# A helical minibinder against BAG family molecular chaperone regulator 2

The binder covers a mostly helical surface of BAG family molecular chaperone regulator 2 from Orobanchaceae. This surface combines a cluster of basic side chains, several acidic residues and a small patch of methionine and leucine.

Target sequence: MKTLNPSPGNCRRNGVIGLGLLPDQGPSTINIKLSHGLNHYEVFVPFSSSFEMPDYVAGYLKSFVCRQIGLRPERHKLLFRGSEKEDDEDLLTAGLTDYCEVLLVEAEAFEKASHEEVESKGEEAVSQVRKEVDKLDQQVSSLQALVNRGIKVDDKEIIYLTEMLMRQLLILDGIEAEGEGRVKRKMEVRRVQSIVEILDAYKLRNFKLI

Starting binder, 67 residues: MLENLKWFLREMSPYLSESFRRRAEDFVEDMEELLAEGRESEARRRIRAFFRMLDKALATGEDAANQ

This is the structural model for those sequences.
């Protein structure tokens, strides 16, 4: 079995929250450890013998836990023991018991809609970075002209331009982009990296001239 | 440090959106190229920043607006 041993110490600040609580009736509920992202919840699911366990179909459980934590059940899919469970699938037959771990992840269809939005926002964000890098590149080109003429350049100016370009790389690293925006992000990352490499060479040259 | 990030991404794969997984794959590729060129200092700074961004986003759930 590949299921990792759950450990509160392996999660940074995720708390265990008793969501969907019922009056404590002992064995009439089961504890479910719900994971969504890095958030972990403890959900107490009512156990009703009068329903012959049909209340534990994946669709019911997904709807129950999603409503308790403010998620839309139609935007998520439920995983149990590493396998996606269809809404009509009987979880008791699949082995659901006390303290089992259940995982919510975003459904593929809504991931596709989010992907299209990310594509548009990502392309615009990369374009804004590109404009800033163009301005910095002009300053680096002026610096290169001085170096080519044998004029010593102030270390502080090299450090400043390097820092500004590194900040643009950190911004690029955080842009979610798909399609054309992803391609443009990769191209811009490589462009900025090459400019930083030039500045690093000048900084090393100045260090040796001390 | 890059190997730690790769391990973390592999372990967290079921919890990550496809868009984020693709961004992380692109980022890891870029860092591997930097390290192959001997640019360890640049790679280290960017990897640390990527970890912080990832850790913050995952600790707060799927919505940045929840911050």

Helix 2 of the starting binder faces the basic cluster and a neighbouring acidic loop, while helix 3 lies across the nonpolar patch. All structures and binding outcomes here are computational estimates, and none has been measured.

## Mutant 1

S17→Q + S19→E + F27→P is predicted to bind worse than the starting design. Binder position 19 loses its hydrogen bond to target E178, and position 17 has no steady contact in either form. Proline at 27 still rests against target D173, but it lacks a backbone NH and may distort helix 2. The binder shifts, and the effects of the changes cannot be separated.

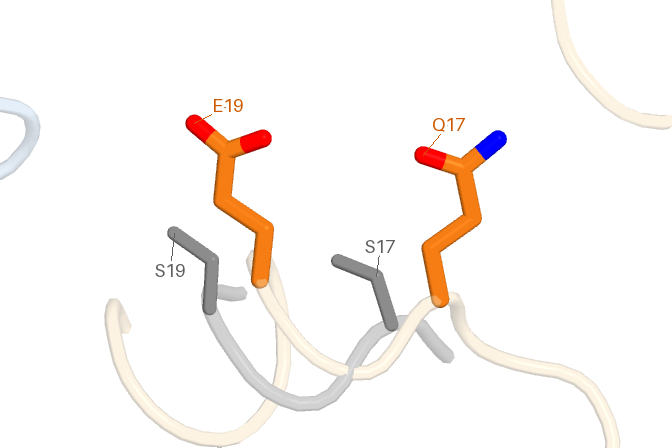
S19→E and S17→Q, with no target residue near enough to draw; close-ups show old side chains in gray, new ones in orange and target residues in blue. These views use one predicted model apiece and draw its polar contacts as dashes; the text counts only contacts that most of the models share.

## Mutant 2

With D55→W, predicted binding is stronger, and this mutant becomes the best design so far. Neither side chain at this helix 3 position touches the target consistently. The binder moves, bringing its R23 near the like-charged target R185, so the contacts do not explain the gain.

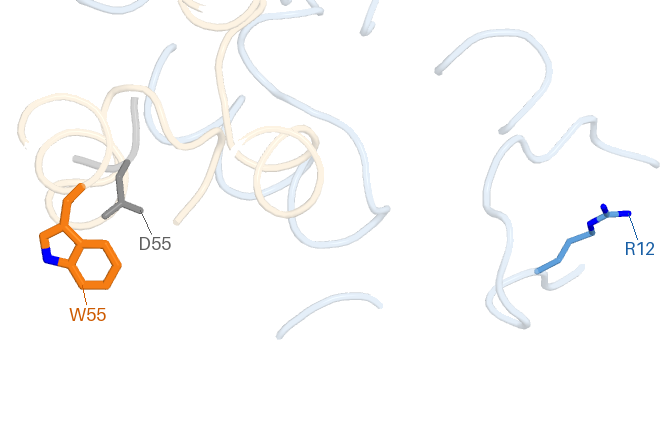
D55→W, shown with target R12.

## Mutant 3

E18→P + R23→E + A65→E makes predicted binding much weaker than in mutant 2, and the binder can no longer be placed reliably. Before the change, binder R23 in helix 2 hydrogen-bonds to the backbone of target G174 and forms a salt bridge with target E176. Binder E18 only grazes target E178, and A65 has no steady partner. The charge reversal at 23 is a plausible cause, although proline may also disturb the helix.

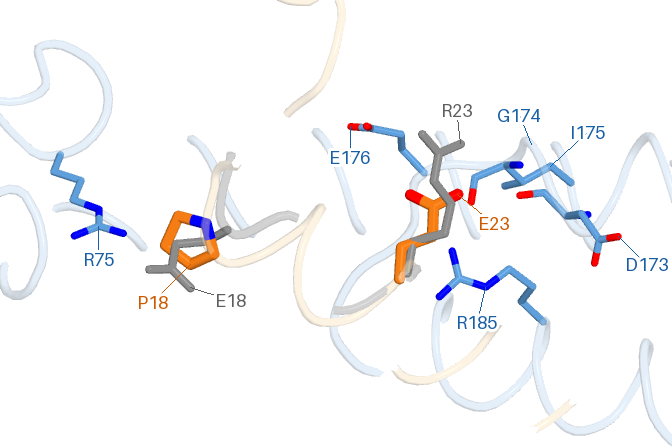
R23→E and E18→P laid onto the earlier pose, with target G174, E176 and R185.

## Mutant 4

D26→Y is predicted to bind much worse. Binder D26, in helix 2, forms salt bridges with target R182, R185 and K186, whereas the mutant has no dependable bound arrangement. A small carboxylate suits this basic cluster, and a bulky, neutral tyrosine probably cannot replace its attraction.

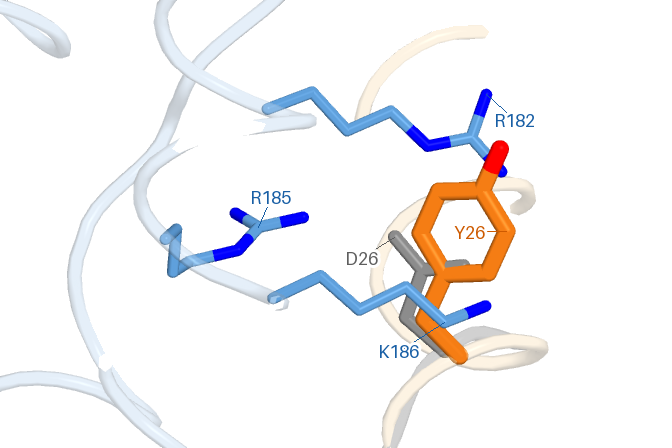
D26→Y laid onto the earlier pose, with target R182, R185 and K186.

## Mutant 5

Predicted binding is far weaker with R46→Y, and the modelled complex becomes uncertain. From helix 3, binder R46 lies against target M166, L169 and L170, forms a salt bridge with target D173 and hydrogen-bonds to target Q193. Arginine seems to fit this mixed site because it has both an aliphatic stem and a charged tip. Tyrosine offers nonpolar surface but lacks the charge and flexibility.

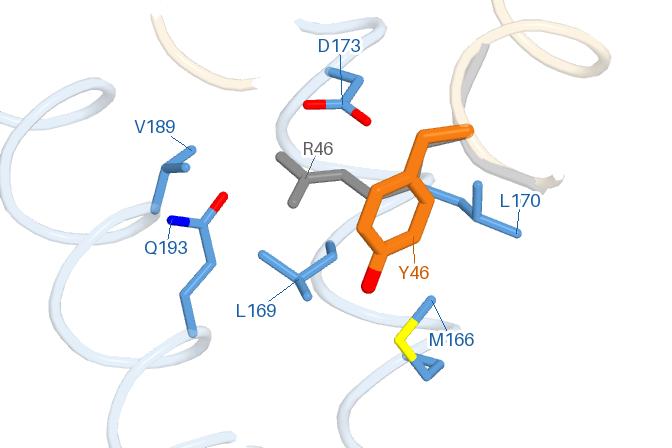
R46→Y laid onto the earlier pose, with target M166, L169, L170, D173 and Q193.

## Mutant 6

R23→E alone is predicted to bind much worse, with no reliable placement. Glutamate cannot donate arginine's hydrogen bond to the backbone of target G174, and it probably repels target E176. This change is enough for a large loss like that of mutant 3, though it does not show that the other changes there are harmless.

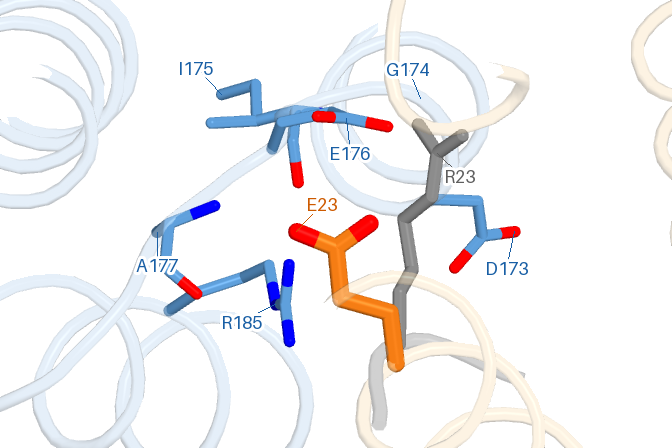
R23→E laid onto the earlier pose, with target D173, G174, E176 and R185.

## Mutant 7

For S19→E + R23→E + M53→K, predicted binding is again far weaker, and the binder's position is unresolved. In the best design so far, binder S19 hydrogen-bonds to target E178, and binder M53 sits against target D173 and G174. The reversal at 23 could account for the result by itself, so the effects of the other two changes remain unknown.

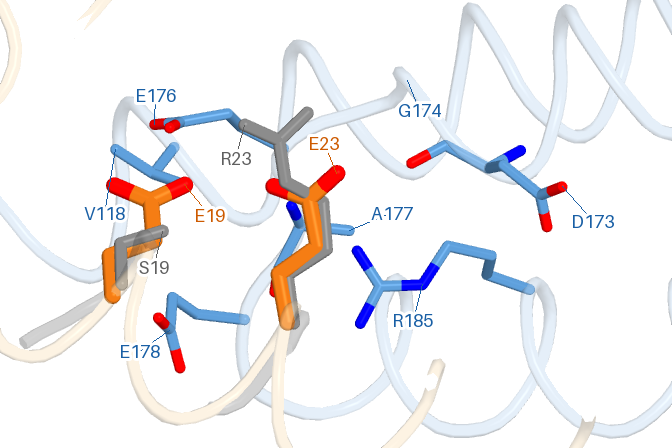
R23→E and S19→E laid onto the earlier pose, with target G174, E176, E178 and R185.

## Mutant 8

R39→E weakens predicted binding sharply and leaves no credible model of the complex. Binder R39, in the loop between helices 2 and 3, forms a salt bridge with target E197 and a hydrogen bond to the backbone of target Q193. Glutamate would remove both and likely turn attraction into repulsion.

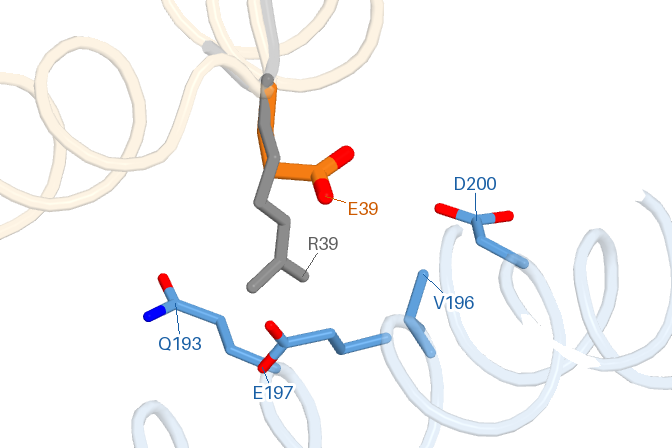
R39→E laid onto the earlier pose, with target Q193, V196, E197 and D200.

## Mutant 9

F8→I + A59→L is predicted to bind better than mutant 2, and both changes are carried forward alongside W55. Binder position 8, in helix 1, has no steady target contact before or after. In helix 3, L59 brushes a patch that alanine does not engage, including target Y60, K62 and S63.

The binder also resettles: its R23 gains a hydrogen bond to the backbone of target D173, and its D26 gains a backbone hydrogen bond with target K186. These adjustments may contribute, but neither change can be credited alone.

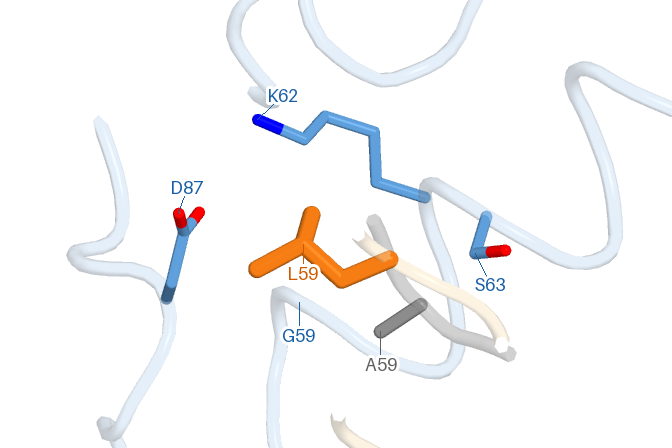
A59→L, with the old binder laid onto the new pose beside target G59, K62, S63 and D87.

## Mutant 10

The reversion W55→D gives much weaker predicted binding than mutant 9. In that design, binder W55 has come to lie against the target's M53 and Y60, whereas aspartate makes no lasting contact. The binder shifts and loses the hydrogen bond from its S19 to target E178. The large aromatic ring may therefore help to hold this particular orientation.

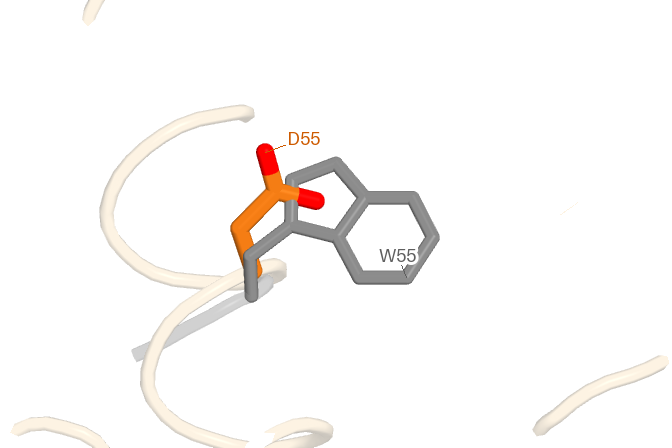
W55→D, with the old binder laid onto the new pose and no target residue close enough to draw.

## Mutant 11

R22→S + D26→E + R45→D is predicted to bind far worse, and no trustworthy pose emerges. Beforehand, binder R22 pairs with target E178, binder D26 with target R182 and R185, and binder R45 with target E163. The changes respectively remove a positive charge, lengthen an acidic side chain and reverse a charge. Disrupted salt bridges are a likely cause, but the share of each change is unknown.

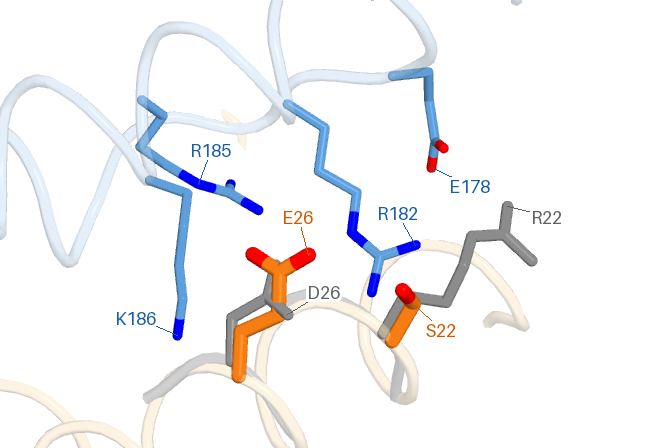
D26→E and R22→S laid onto the earlier pose, with target E178, R182, R185 and K186.

## Mutant 12

With L34→I + E42→N, predicted binding is much weaker. Binder L34 sits against target Q193, while isoleucine only skims target Q193 and R190. Binder position 42, in helix 3, leaves target M166 and hydrogen-bonds to target E197 as the pose moves. Both new residues favor helices less than those they replace, which may add to the cost of looser packing at 34.

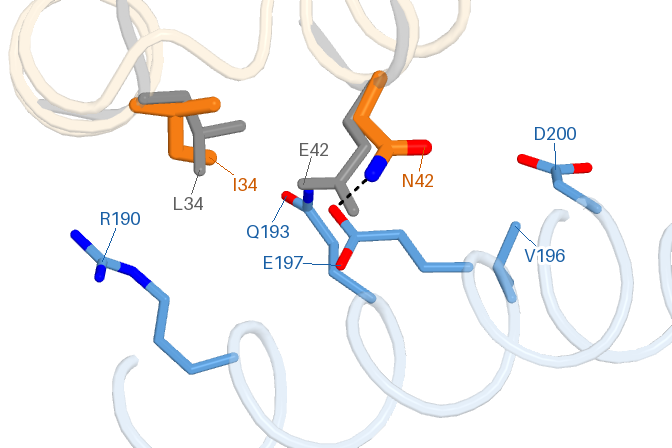
E42→N and L34→I, with the old binder laid onto the new pose beside target R190, Q193 and E197.

## Mutant 13

G61→W is predicted to bind much worse, leaving the binder's placement in doubt. Binder G61, in the loop after helix 3, makes only glancing contact with target R67 and E74. Tryptophan may be too large for this space, or the loop may need the backbone freedom of glycine.

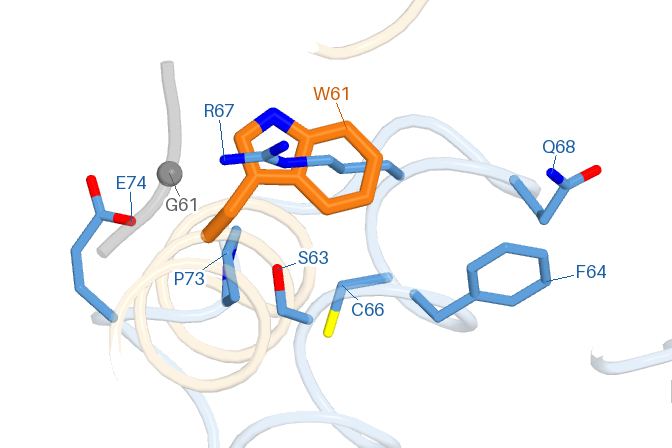
G61→W laid onto the earlier pose, with target S63, F64, R67, P73 and E74.

## Mutant 14

K56→S leaves predicted binding about the same, so mutant 9 remains the best design so far. The pose shifts, but neither lysine nor serine at this helix 3 position contacts the target steadily, which is consistent with a tolerant site.

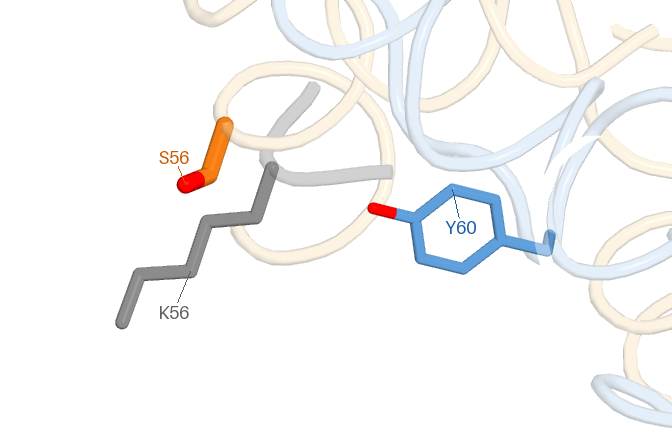
K56→S, shown with target Y60.

## Mutant 15

Predicted binding is stronger with E42→L + A49→G + W55→D, and this mutant replaces mutant 9 as the best design so far. Binder E42 touches target M166 but lies near the like-charged target D200. Leucine instead rests against target Q193 and E197, plausibly keeping packing while removing repulsion. Binder position 49 only grazes target L170 as either alanine or glycine.

Binder position 55 loses its contacts with the target's M53 and Y60, and binder S19 and R22 now engage target E176. The reversion that is costly in mutant 10 is thus accommodated here, suggesting that the value of W55 depends on the rest of the design. No mutant isolates the source of the gain.

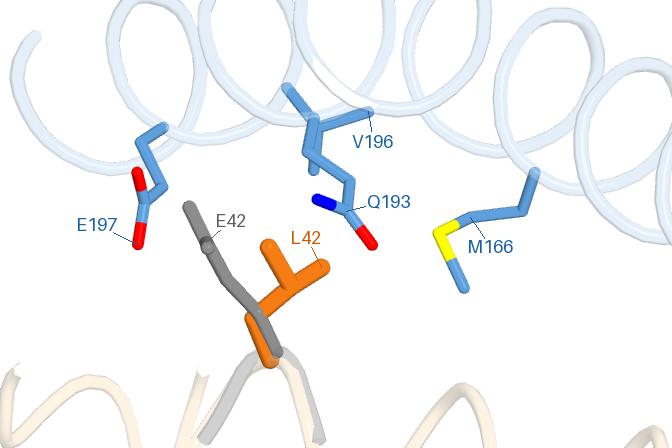
E42→L, with the old binder laid onto the new pose beside target M166, Q193, V196 and E197.

## Mutant 16

D26→E + D30→E + R39→E is predicted to bind far worse than mutant 15. Binder E26 keeps the salt bridges to target R182 and R185 but loses the one to target R72, and binder E30 loses aspartate's pairing with target K186. At binder position 39, a salt bridge with target E197 gives way to neighbouring like charges. Mutant 8 makes that reversal a likely contributor, although the longer acids may also fit less well.

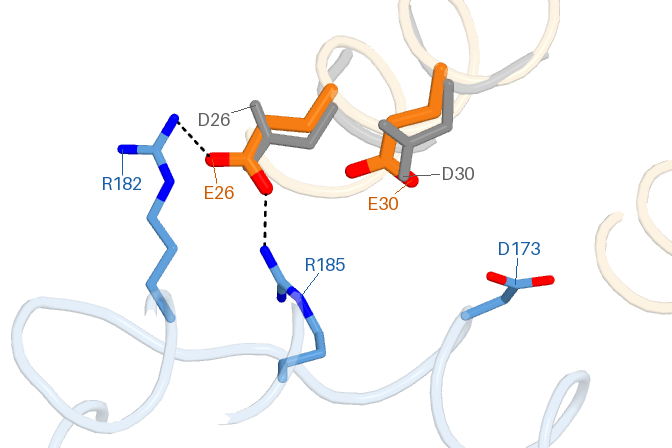
D26→E and D30→E, with the old binder laid onto the new pose beside target D173, R182 and R185.

## The best design

Mutant 15 is the best design overall. It differs from the start by F8→I + E42→L + A49→G + A59→L, with position 55 back to aspartate. Its predicted binding is far stronger than that of the starting design, and its interface is modelled with confidence.

Final sequence: MLENLKWILREMSPYLSESFRRRAEDFVEDMEELLAEGRESLARRRIRGFFRMLDKALLTGEDAANQ

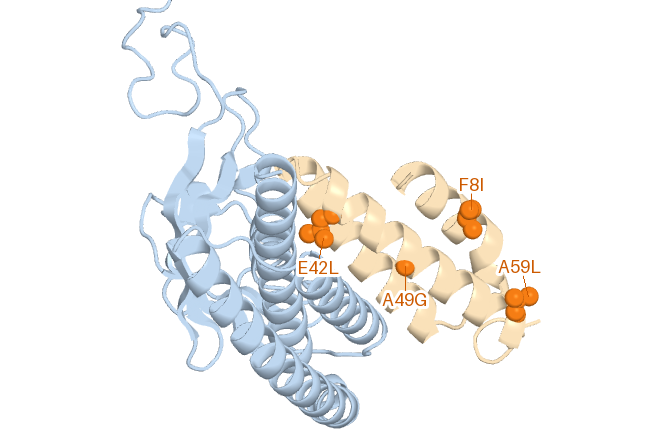
The final complex, with the target in pale blue, the binder in pale orange and side chains that differ from the start as orange spheres.

## What this target wants from a binder

The predictions favor charges matched to each part of the surface. On binder helix 2, the acidic D26, E29, D30 and E33 face a basic region formed by target R67, R72, R182, R185, K186 and R190. Aspartate at 26 has the most direct support, while glutamate there is tested only alongside other changes.

Arginine is favored at binder position 23 for target G174 and E176, at 39 for target E197, and at 46 for target L169, D173 and Q193. Binder S19 and R22 add polar contacts with target E176. Nonpolar side chains at binder positions 27, 34, 42 and 53 supply packing, although their individual contributions are not isolated.

The predictions argue against acids at binder positions 23 and 39, tyrosine at 26 or 46, and tryptophan in place of the loop glycine at 61. Peripheral positions such as 55 are best judged afresh in each design, because their contacts change as the binder shifts.